# Designing a minibinder for ADP-ribosylation factor

Our target is ADP-ribosylation factor: MGLSLSKMLQGLFGKKEMRILMVGLDAAGKTTILYKLKLGEIVTTIPTIAGFNVETVEYKNISFTVWDVGGQDKIRPLWRHYFQNTQGLIFVVDSNDRERVSEAREELMRMLSEDELREAVLLVFANKQDLPNAMNAAEITDKLGLHSLRNRNWYIQATCATSGDGLYEGLDWLSMNLKKRSSSC

We start from this 65-residue minibinder: SLEEDIRMAIRIAEILMRLAAEDVRERLRRAGAPPGRRVTPTAEIRAHRVGGGDLFEIRVRVEVQ

Modelled complex:
């Protein structure tokens, strides 16, 4: 009981960390991200610092930081620095926007081609399923070409972010598949 | 919309914190750990503005004390 249990407890004292990227295809060209943010009962006025914009908000053990680098529209190739050590990618699709679904596919495939994301599992949220004409998950799967992915652990989950429907189910899958990879021994 | 994406990122962090903490608590139970150890989940969200959309980096950490 002593040495073996003590070693197991020491292993559990180490940090457990999940690094997840969430990407949504929305509002290209907007420069005023997070200027007025309400987090439940917290209201933040976003300060602007010339050349270096950082704002941090803490709420319910969540630290939320906004990085505004002064309108650099061509920073997509630099994203690979943020991709390092990423275990999961969450791609959010507006299921009611048929006109932009092919743009979403192109963006998704571009990101999945990055070497730093090769080992990341993919969770697709087919969001806005509460809308009467929204594409269902099967249609989104086809339109995004998810069945063509090779050597990629992926899952698609229909969601309604407003109600929260589907979020737990998708994230439970994500957490279990990250855990399986992290604890494969 | 951007506001919807922010709310979704926060909801994701909340759920992942809960799932990670429960996993750690179960591992402690299976290992025979004494009851009363604190399991504290935290999360960090970094939002980055980009020309083709917004990128949210979500880091979830669990500590046992």
């Amino acid at each position: 009981m002593g040495l073996s249990l003590s070693k197991m407890l020491q292993g559990l004292f180490g940090k457990k960390e999940m690094r997840i990227l969430m990407v949504g295809l929305d509002a290209a060209g907007k420069t005023t991200i997070l200027y007025k943010l309400k987090l439940g009962e917290i209201v933040t006025t976003i300060p602007t610092i010339a050349g270096f914009n950082v704002e941090t908000v803490e709420y319910k053990n969540i630290s939320f930081t906004v990085w505004d680098v002064g309108g650099q529209d061509k920073i997509r190739p630099l994203w690979r620095h943020y991709f390092q050590n990423t275990q999961g990618l969450i791609f959010v699709v507006d299921s009611n926007d048929r006109e932009r679904v092919s743009e979403a596919r192109e963006e998704l495939m571009r990101m999945l081609s990055e070497d730093e994301l090769r080992e990341a599992v993919l969770l697709v949220f087919a969001n806005k399923q509460d809308l009467p004409n929204a594409m269902n998950a099967a249609e989104i799967t086809d339109k995004l070409g998810l069945h063509s992915l090779r050597n990629r652990n992926w899952y698609i989950q229909a969601t309604c972010a407003t109600s929260g429907d589907g979020l737990y189910e998708g994230l439970d899958w994500l957490s279990m598949n990250l855990k399986k990879r992290s604890s494969s021994c | 919309s951007l506001e919807e994406d922010i709310r979704m990122a926060i909801r994701i962090a909340e759920i992942l914190m809960r799932l990670a903490a429960e996993d750690v608590r179960e591992r402690l139970r299976r290992a025979g750990a004494p009851p009363g150890r604190r399991v504290t989940p935290t999360a960090e969200i970094r939002a980055h503005r980009v020309g083709g959309g917004d990128l949210f980096e979500i880091r979830v950490r669990v500590e046992v004390q």

Every structure and outcome we discuss is computed rather than measured, so take each as a likely but untested prediction.

## Valine 62 to threonine

We alter the binder by changing valine 62 to threonine, and its predicted grip loosens greatly. Val62 makes a backbone hydrogen bond with target Lys16, but the variant finds no reliable placement. Threonine could make that same bond, so the contacts don't explain the loss.

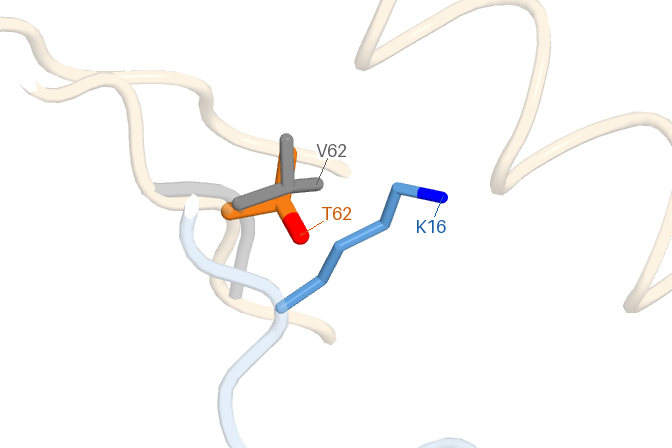
Valine 62 (gray) to threonine (orange), overlaid on the earlier pose beside target Lys16 (blue). Only one of the repeated predictions is pictured each time, with dashes for its possible hydrogen bonds; the discussion ignores those that don't recur across predictions.

## Arginine 59 to aspartate

Arginine 59 to aspartate probably impairs binding severely. Arg59 forms a salt bridge with target Glu17, despite lying near the target's positive Arg19. With aspartate, the complex becomes uncertain, plausibly because attraction to Glu17 turns into repulsion.

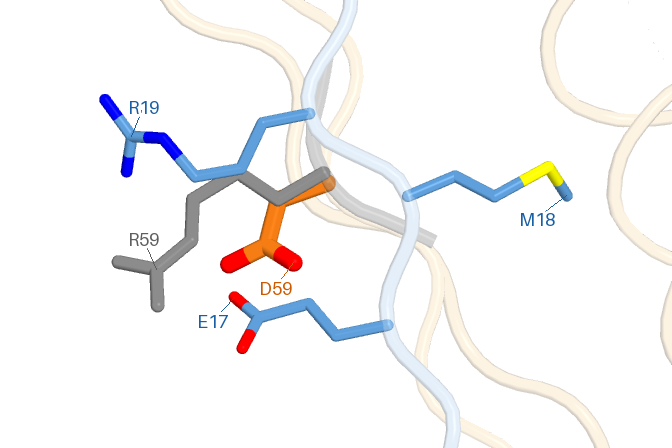
Arginine 59 to aspartate, overlaid near target Glu17, Met18 and Arg19.

## Isoleucine 12 to tyrosine, alanine 13 to isoleucine, alanine 47 to phenylalanine, valine 64 to phenylalanine

We would expect this design to bind far more weakly than the current lead, still our starting sequence. Binder Ile12 sits among target Met22, Ile90, Phe125 and Leu171, while Ala13, Ala47 and Val64 touch target Ile62, Phe64 and Phe13, respectively. All four side chains grow, and no convincing complex emerges. Crowding is plausible, but we cannot blame any one replacement.

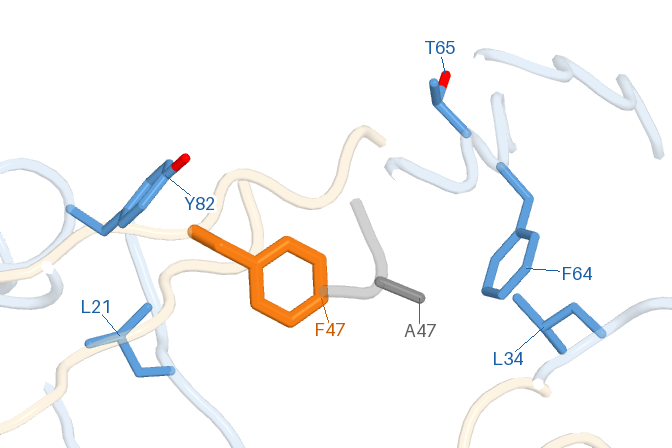
Alanine 47 to phenylalanine, overlaid near target Phe64 and Thr65.

## Leucine 19 to tyrosine

We change leucine 19 to tyrosine, and the modelled grip loosens. Leucine rests against target Tyr168 and Leu171; tyrosine keeps Leu171 but trades Tyr168 for Asp172 and Ser175. Binder Ile12 and Ile15 lose some packing, and Glu4 loses its salt bridge to target Lys128, suggesting that the larger ring unsettles the helix.

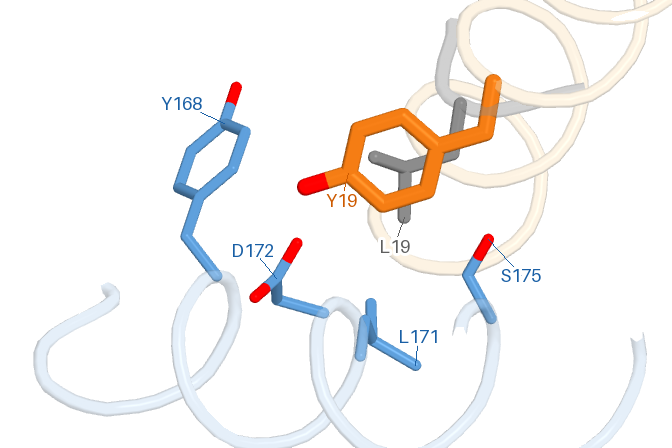
Leucine 19 to tyrosine, with target Tyr168, Leu171, Asp172 and Ser175.

## Glutamate 57 to glycine

Glutamate 57 to glycine is predicted to impair binding greatly. Glutamate pairs with the charge of target Arg19 and leans on Leu21. Glycine offers neither contact and tends to destabilize strands, which may be why this design has no dependable pose.

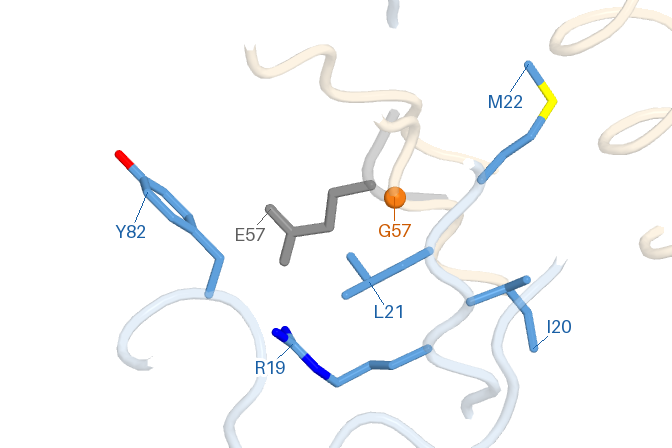
Glutamate 57 to glycine, overlaid near target Arg19 and Leu21.

## Valine 24 to leucine

We would expect the valine 24 to leucine variant to bind much more weakly than the current lead. Val24 touches target Lys16 from the binder's helix, and with leucine the docking is unresolved. Perhaps the longer side chain lacks room, though that contact tells us little.

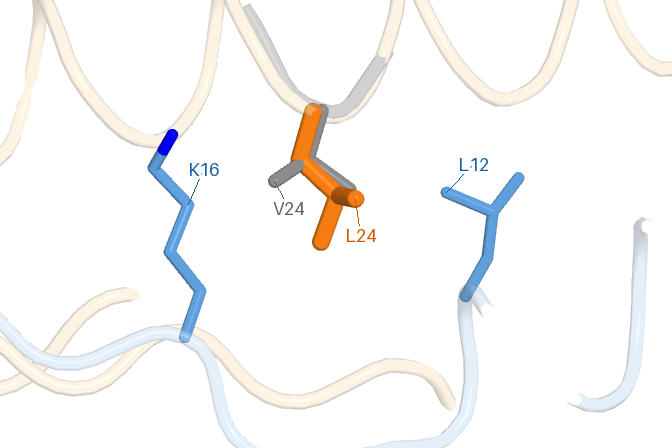
Valine 24 to leucine, overlaid near target Leu12 and Lys16.

## Methionine 8 to leucine

We change methionine 8 to leucine, and the predicted grip tightens. Both reach from the helix to target Met22 and Val92, but leucine exchanges target Phe125, Asn127 and Ala161 for Leu167. Its shorter, less flexible side chain may suit this hydrophobic pocket better. Elsewhere, binder Leu28 gains target Leu9, while Asp23 loses its salt bridge to target Lys179. This becomes the current lead.

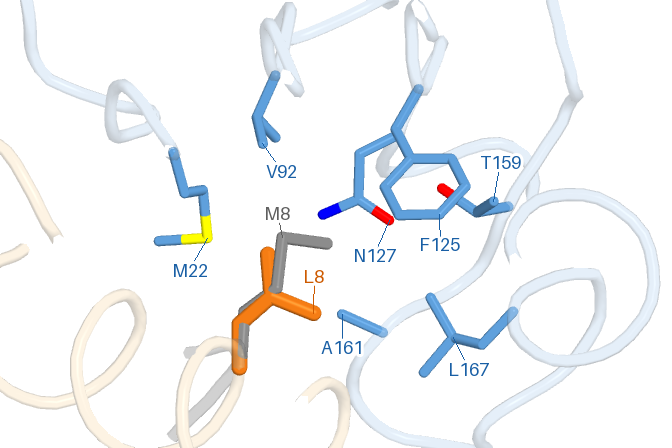
Methionine 8 to leucine, with target Met22, Val92, Phe125 and Leu167.

## Isoleucine 15 to phenylalanine, proline 41 to serine, alanine 43 to leucine, arginine 49 to isoleucine

Together, these replacements are predicted to impair binding severely. In the lead, Ile15 nestles against target Leu167, Tyr168 and Leu171. Binder Pro41 and Ala43 make backbone hydrogen bonds around target Asn61, and Arg49 forms a salt bridge with target Asp68. The variant cannot be placed reliably, so the cause stays open.

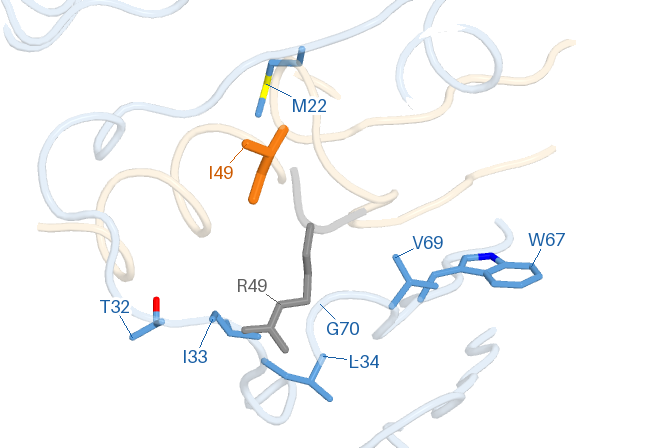
Arginine 49 to isoleucine, overlaid near target Leu34, Trp67 and Val69.

## Leucine 8 to glycine, arginine 11 to asparagine, leucine 55 to valine, valine 62 to proline

We would expect this design to bind far more weakly than the current lead. Binder Leu8 and Arg11 both contact target Leu167, Leu55 meets target Leu21 and Tyr82, and Val62 now only grazes the target. No clear arrangement survives. Glycine may empty a pocket and proline may disrupt a strand, but neither is tested alone.

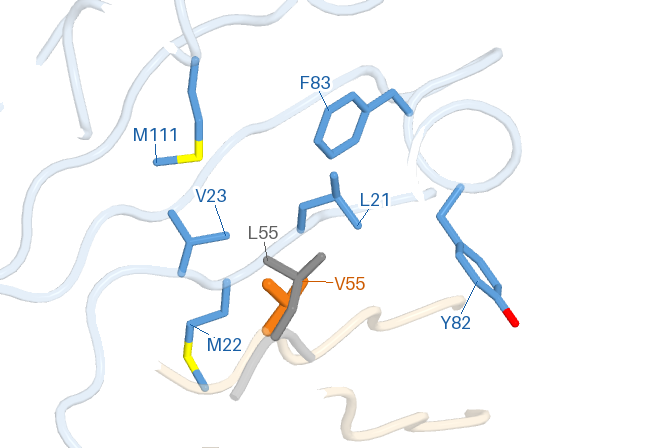
Leucine 55 to valine, with target Leu21, Val23 and Tyr82.

## Arginine 27 to glutamate

We change arginine 27 to glutamate, and the computed grip stays about as it was. Arginine lies near the like charge of target Lys16, whereas glutamate finds no lasting partner. The binder shifts, gaining contacts around target Tyr35 and Leu37 and losing some with Met22 and Phe64. These effects may cancel, and we keep arginine.

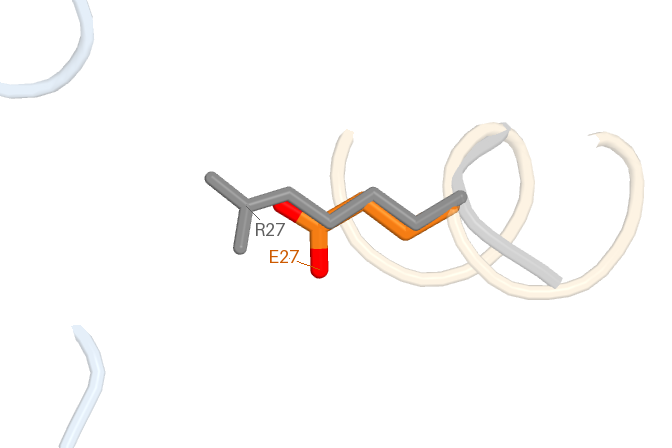
Arginine 27 to glutamate, with the old binder overlaid on the new pose.

## Histidine 48 to leucine

Histidine 48 to leucine makes little difference to predicted binding. Histidine touches target Trp67 and Tyr82, while leucine keeps only Tyr82. As the pose moves, binder Arg46 and Glu57 also reach that ring, perhaps compensating. Histidine stays.

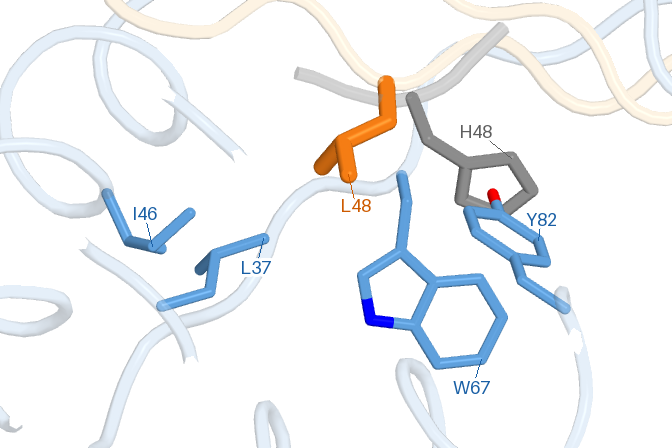
Histidine 48 to leucine, with target Trp67 and Tyr82.

## Arginine 49 to leucine

We would expect the arginine 49 to leucine variant to bind more tightly than the current lead. The salt bridge to target Asp68 goes, but leucine settles against target Val66 and makes a backbone hydrogen bond with Trp67. Binder Ile10 and Val50 also gain packing. Better strand pairing and nonpolar contact apparently outweigh the charge pair, and we carry Leu49 forward.

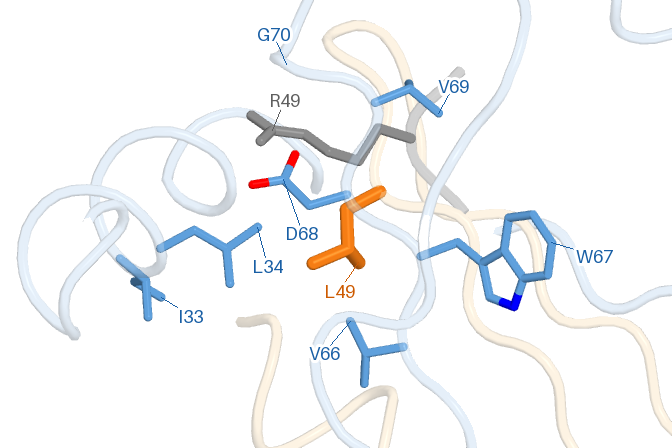
Arginine 49 to leucine, with target Val66, Trp67 and Asp68.

## Glutamate 57 to leucine

We change glutamate 57 to leucine, and the predicted grip loosens sharply. In this lead, Glu57 merely brushes target Ile20, Leu21 and Tyr82, yet leucine leaves the binder without a credible pose. Notice that there is no salt bridge to lose here; the contacts don't account for this result.

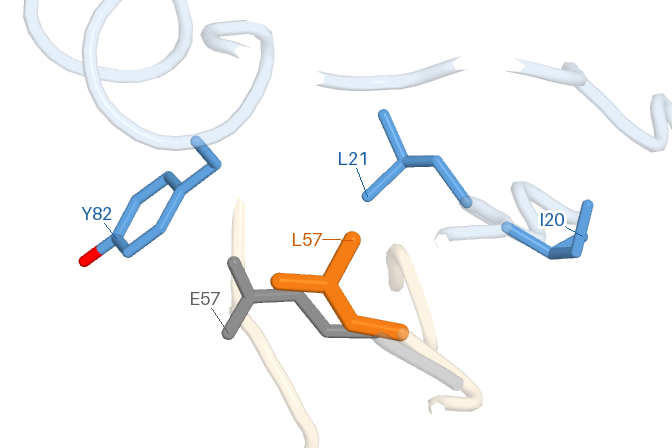
Glutamate 57 to leucine, overlaid near target Ile20, Leu21 and Tyr82.

## Aspartate 5 to leucine, methionine 17 to alanine, glycine 52 to aspartate, aspartate 54 to valine

These replacements are predicted to improve binding. Where Asp5 hardly reaches target Met22 and Asp26, Leu5 packs against target Met22, Gly24 and Ala27. Binder Val54 keeps a backbone bond to target Gly24 and adds packing there and on Ala27. Binder Asp52 turns a glancing contact with that alanine into a backbone hydrogen bond, while Ala17 gives up target Asn61 and Ile62.

A closer fit around the target's Ala27 loop may explain the gain, although we cannot divide the credit. All four replacements enter the current lead.

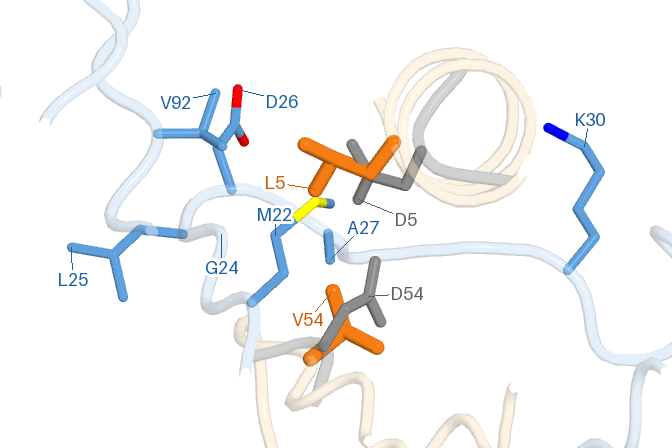
Aspartate 54 to valine and aspartate 5 to leucine, with target Met22, Gly24 and Ala27.

## Leucine 5 to aspartate, leucine 8 to methionine, valine 50 to proline, glutamate 57 to leucine

We would expect this design to bind far more weakly than the current lead. Asp5 puts negative charge beside target Asp26, and binder Leu2 and Val54 lose target Ala27. Met8 trades target Leu167 for Phe125, Pro50 trades target Lys74 for Trp79, and Leu57 adds target Tyr82. Repulsion may contribute, but Met8 and Leu57 each fare worse in earlier single comparisons, so the damage may be shared.

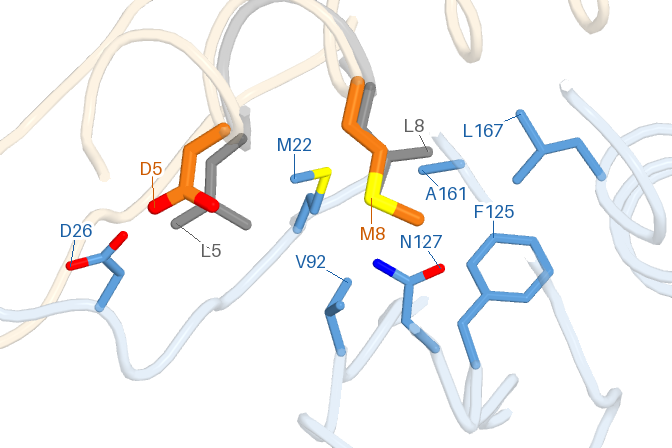
Leucine 8 to methionine and leucine 5 to aspartate, with target Met22, Asp26 and Phe125.

## Valine 62 to threonine, in the current lead

We again change valine 62 to threonine, and the predicted grip is essentially unchanged. Valine only skims target Lys16, while threonine makes a backbone hydrogen bond with it. We keep valine, but compare this with our first design: the cost of a replacement can depend on the rest of the binder.

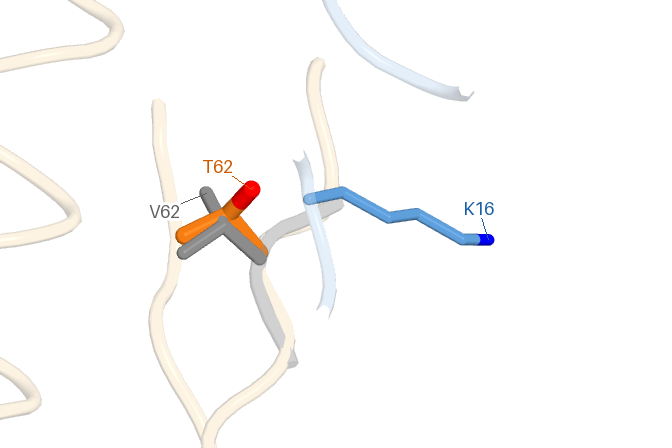
Valine 62 to threonine, beside target Lys16.

## Leucine 49 to arginine

Leucine 49 to arginine is predicted to impair binding. Leucine's packing on target Val66 and Asp68 disappears, along with its backbone bond to Trp67. In a shifted pose, arginine lies against target Lys30 without recovering its old salt bridge, and packing on target Ala27 thins. This supports our reading that leucine helps seat the strand.

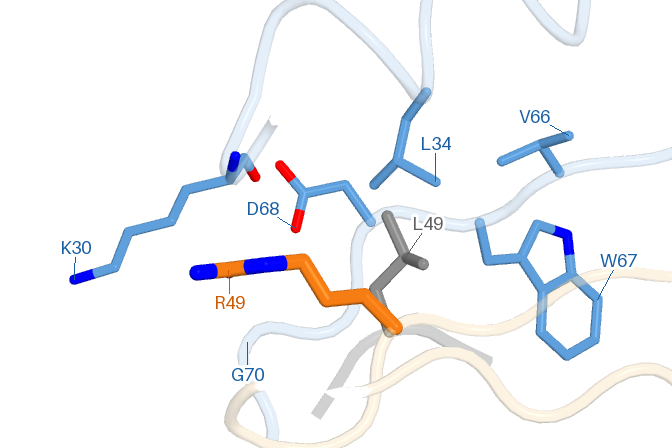
Leucine 49 to arginine, with target Lys30, Val66, Trp67 and Asp68.

## Isoleucine 15 to valine, arginine 27 to tyrosine, isoleucine 45 to valine, glutamate 57 to leucine

We would expect this design to bind much more weakly than the current lead. Val15 loses target Leu167, Val45 loses a backbone bond to target Thr65, and the binder shifts. Tyr27 adds packing and a hydrogen bond to target Met8, and Leu57 adds target Tyr82, but these gains apparently cannot compensate. Leu57 is again a suspect, though not isolated here.

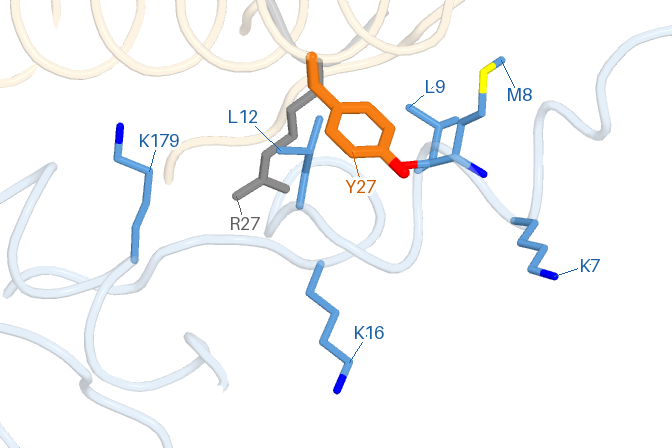
Arginine 27 to tyrosine, with target Met8 and Leu12.

## What this target wants

Our best design combines aspartate 5 to leucine, methionine 8 to leucine, methionine 17 to alanine, arginine 49 to leucine, glycine 52 to aspartate and aspartate 54 to valine. Its interface is confidently modelled, and it is predicted to bind far better than the start.

Here is its sequence: SLEELIRLAIRIAEILARLAAEDVRERLRRAGAPPGRRVTPTAEIRAHLVGDGVLFEIRVRVEVQ

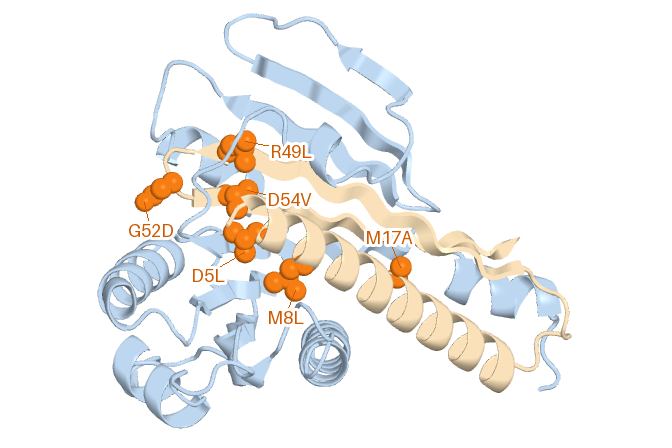
The final complex, with the target pale blue, the binder pale orange and the replaced side chains as orange spheres.

The predictions favor a helix with an aliphatic face. Binder Leu8, Ile12, Ile15, Leu16 and Leu19 cover the hydrophobic surface around target Met22, Val92, Leu167 and Leu171. Leucine is preferred to methionine at position 8 and to tyrosine at 19.

They also favor two strands paired with the target's backbone. Binder positions 43 to 49 follow target Asn61 to Trp67, with leucine preferred to arginine at 49, and binder positions 54 to 60 follow target Gly24 back to Met18. As a group, binder Leu5, Asp52 and Val54 appear to suit the target's Ala27 loop. Binder Glu4, Asp23 and Arg59 supply opposite charges for target Lys128, Lys179 and Glu17.

Finally, the predictions argue against aspartate at binder position 59, leucine at 24, and glycine or leucine in place of Glu57. Less certainly, they discourage placing an acid beside target Asp26 or enlarging several packed side chains at once.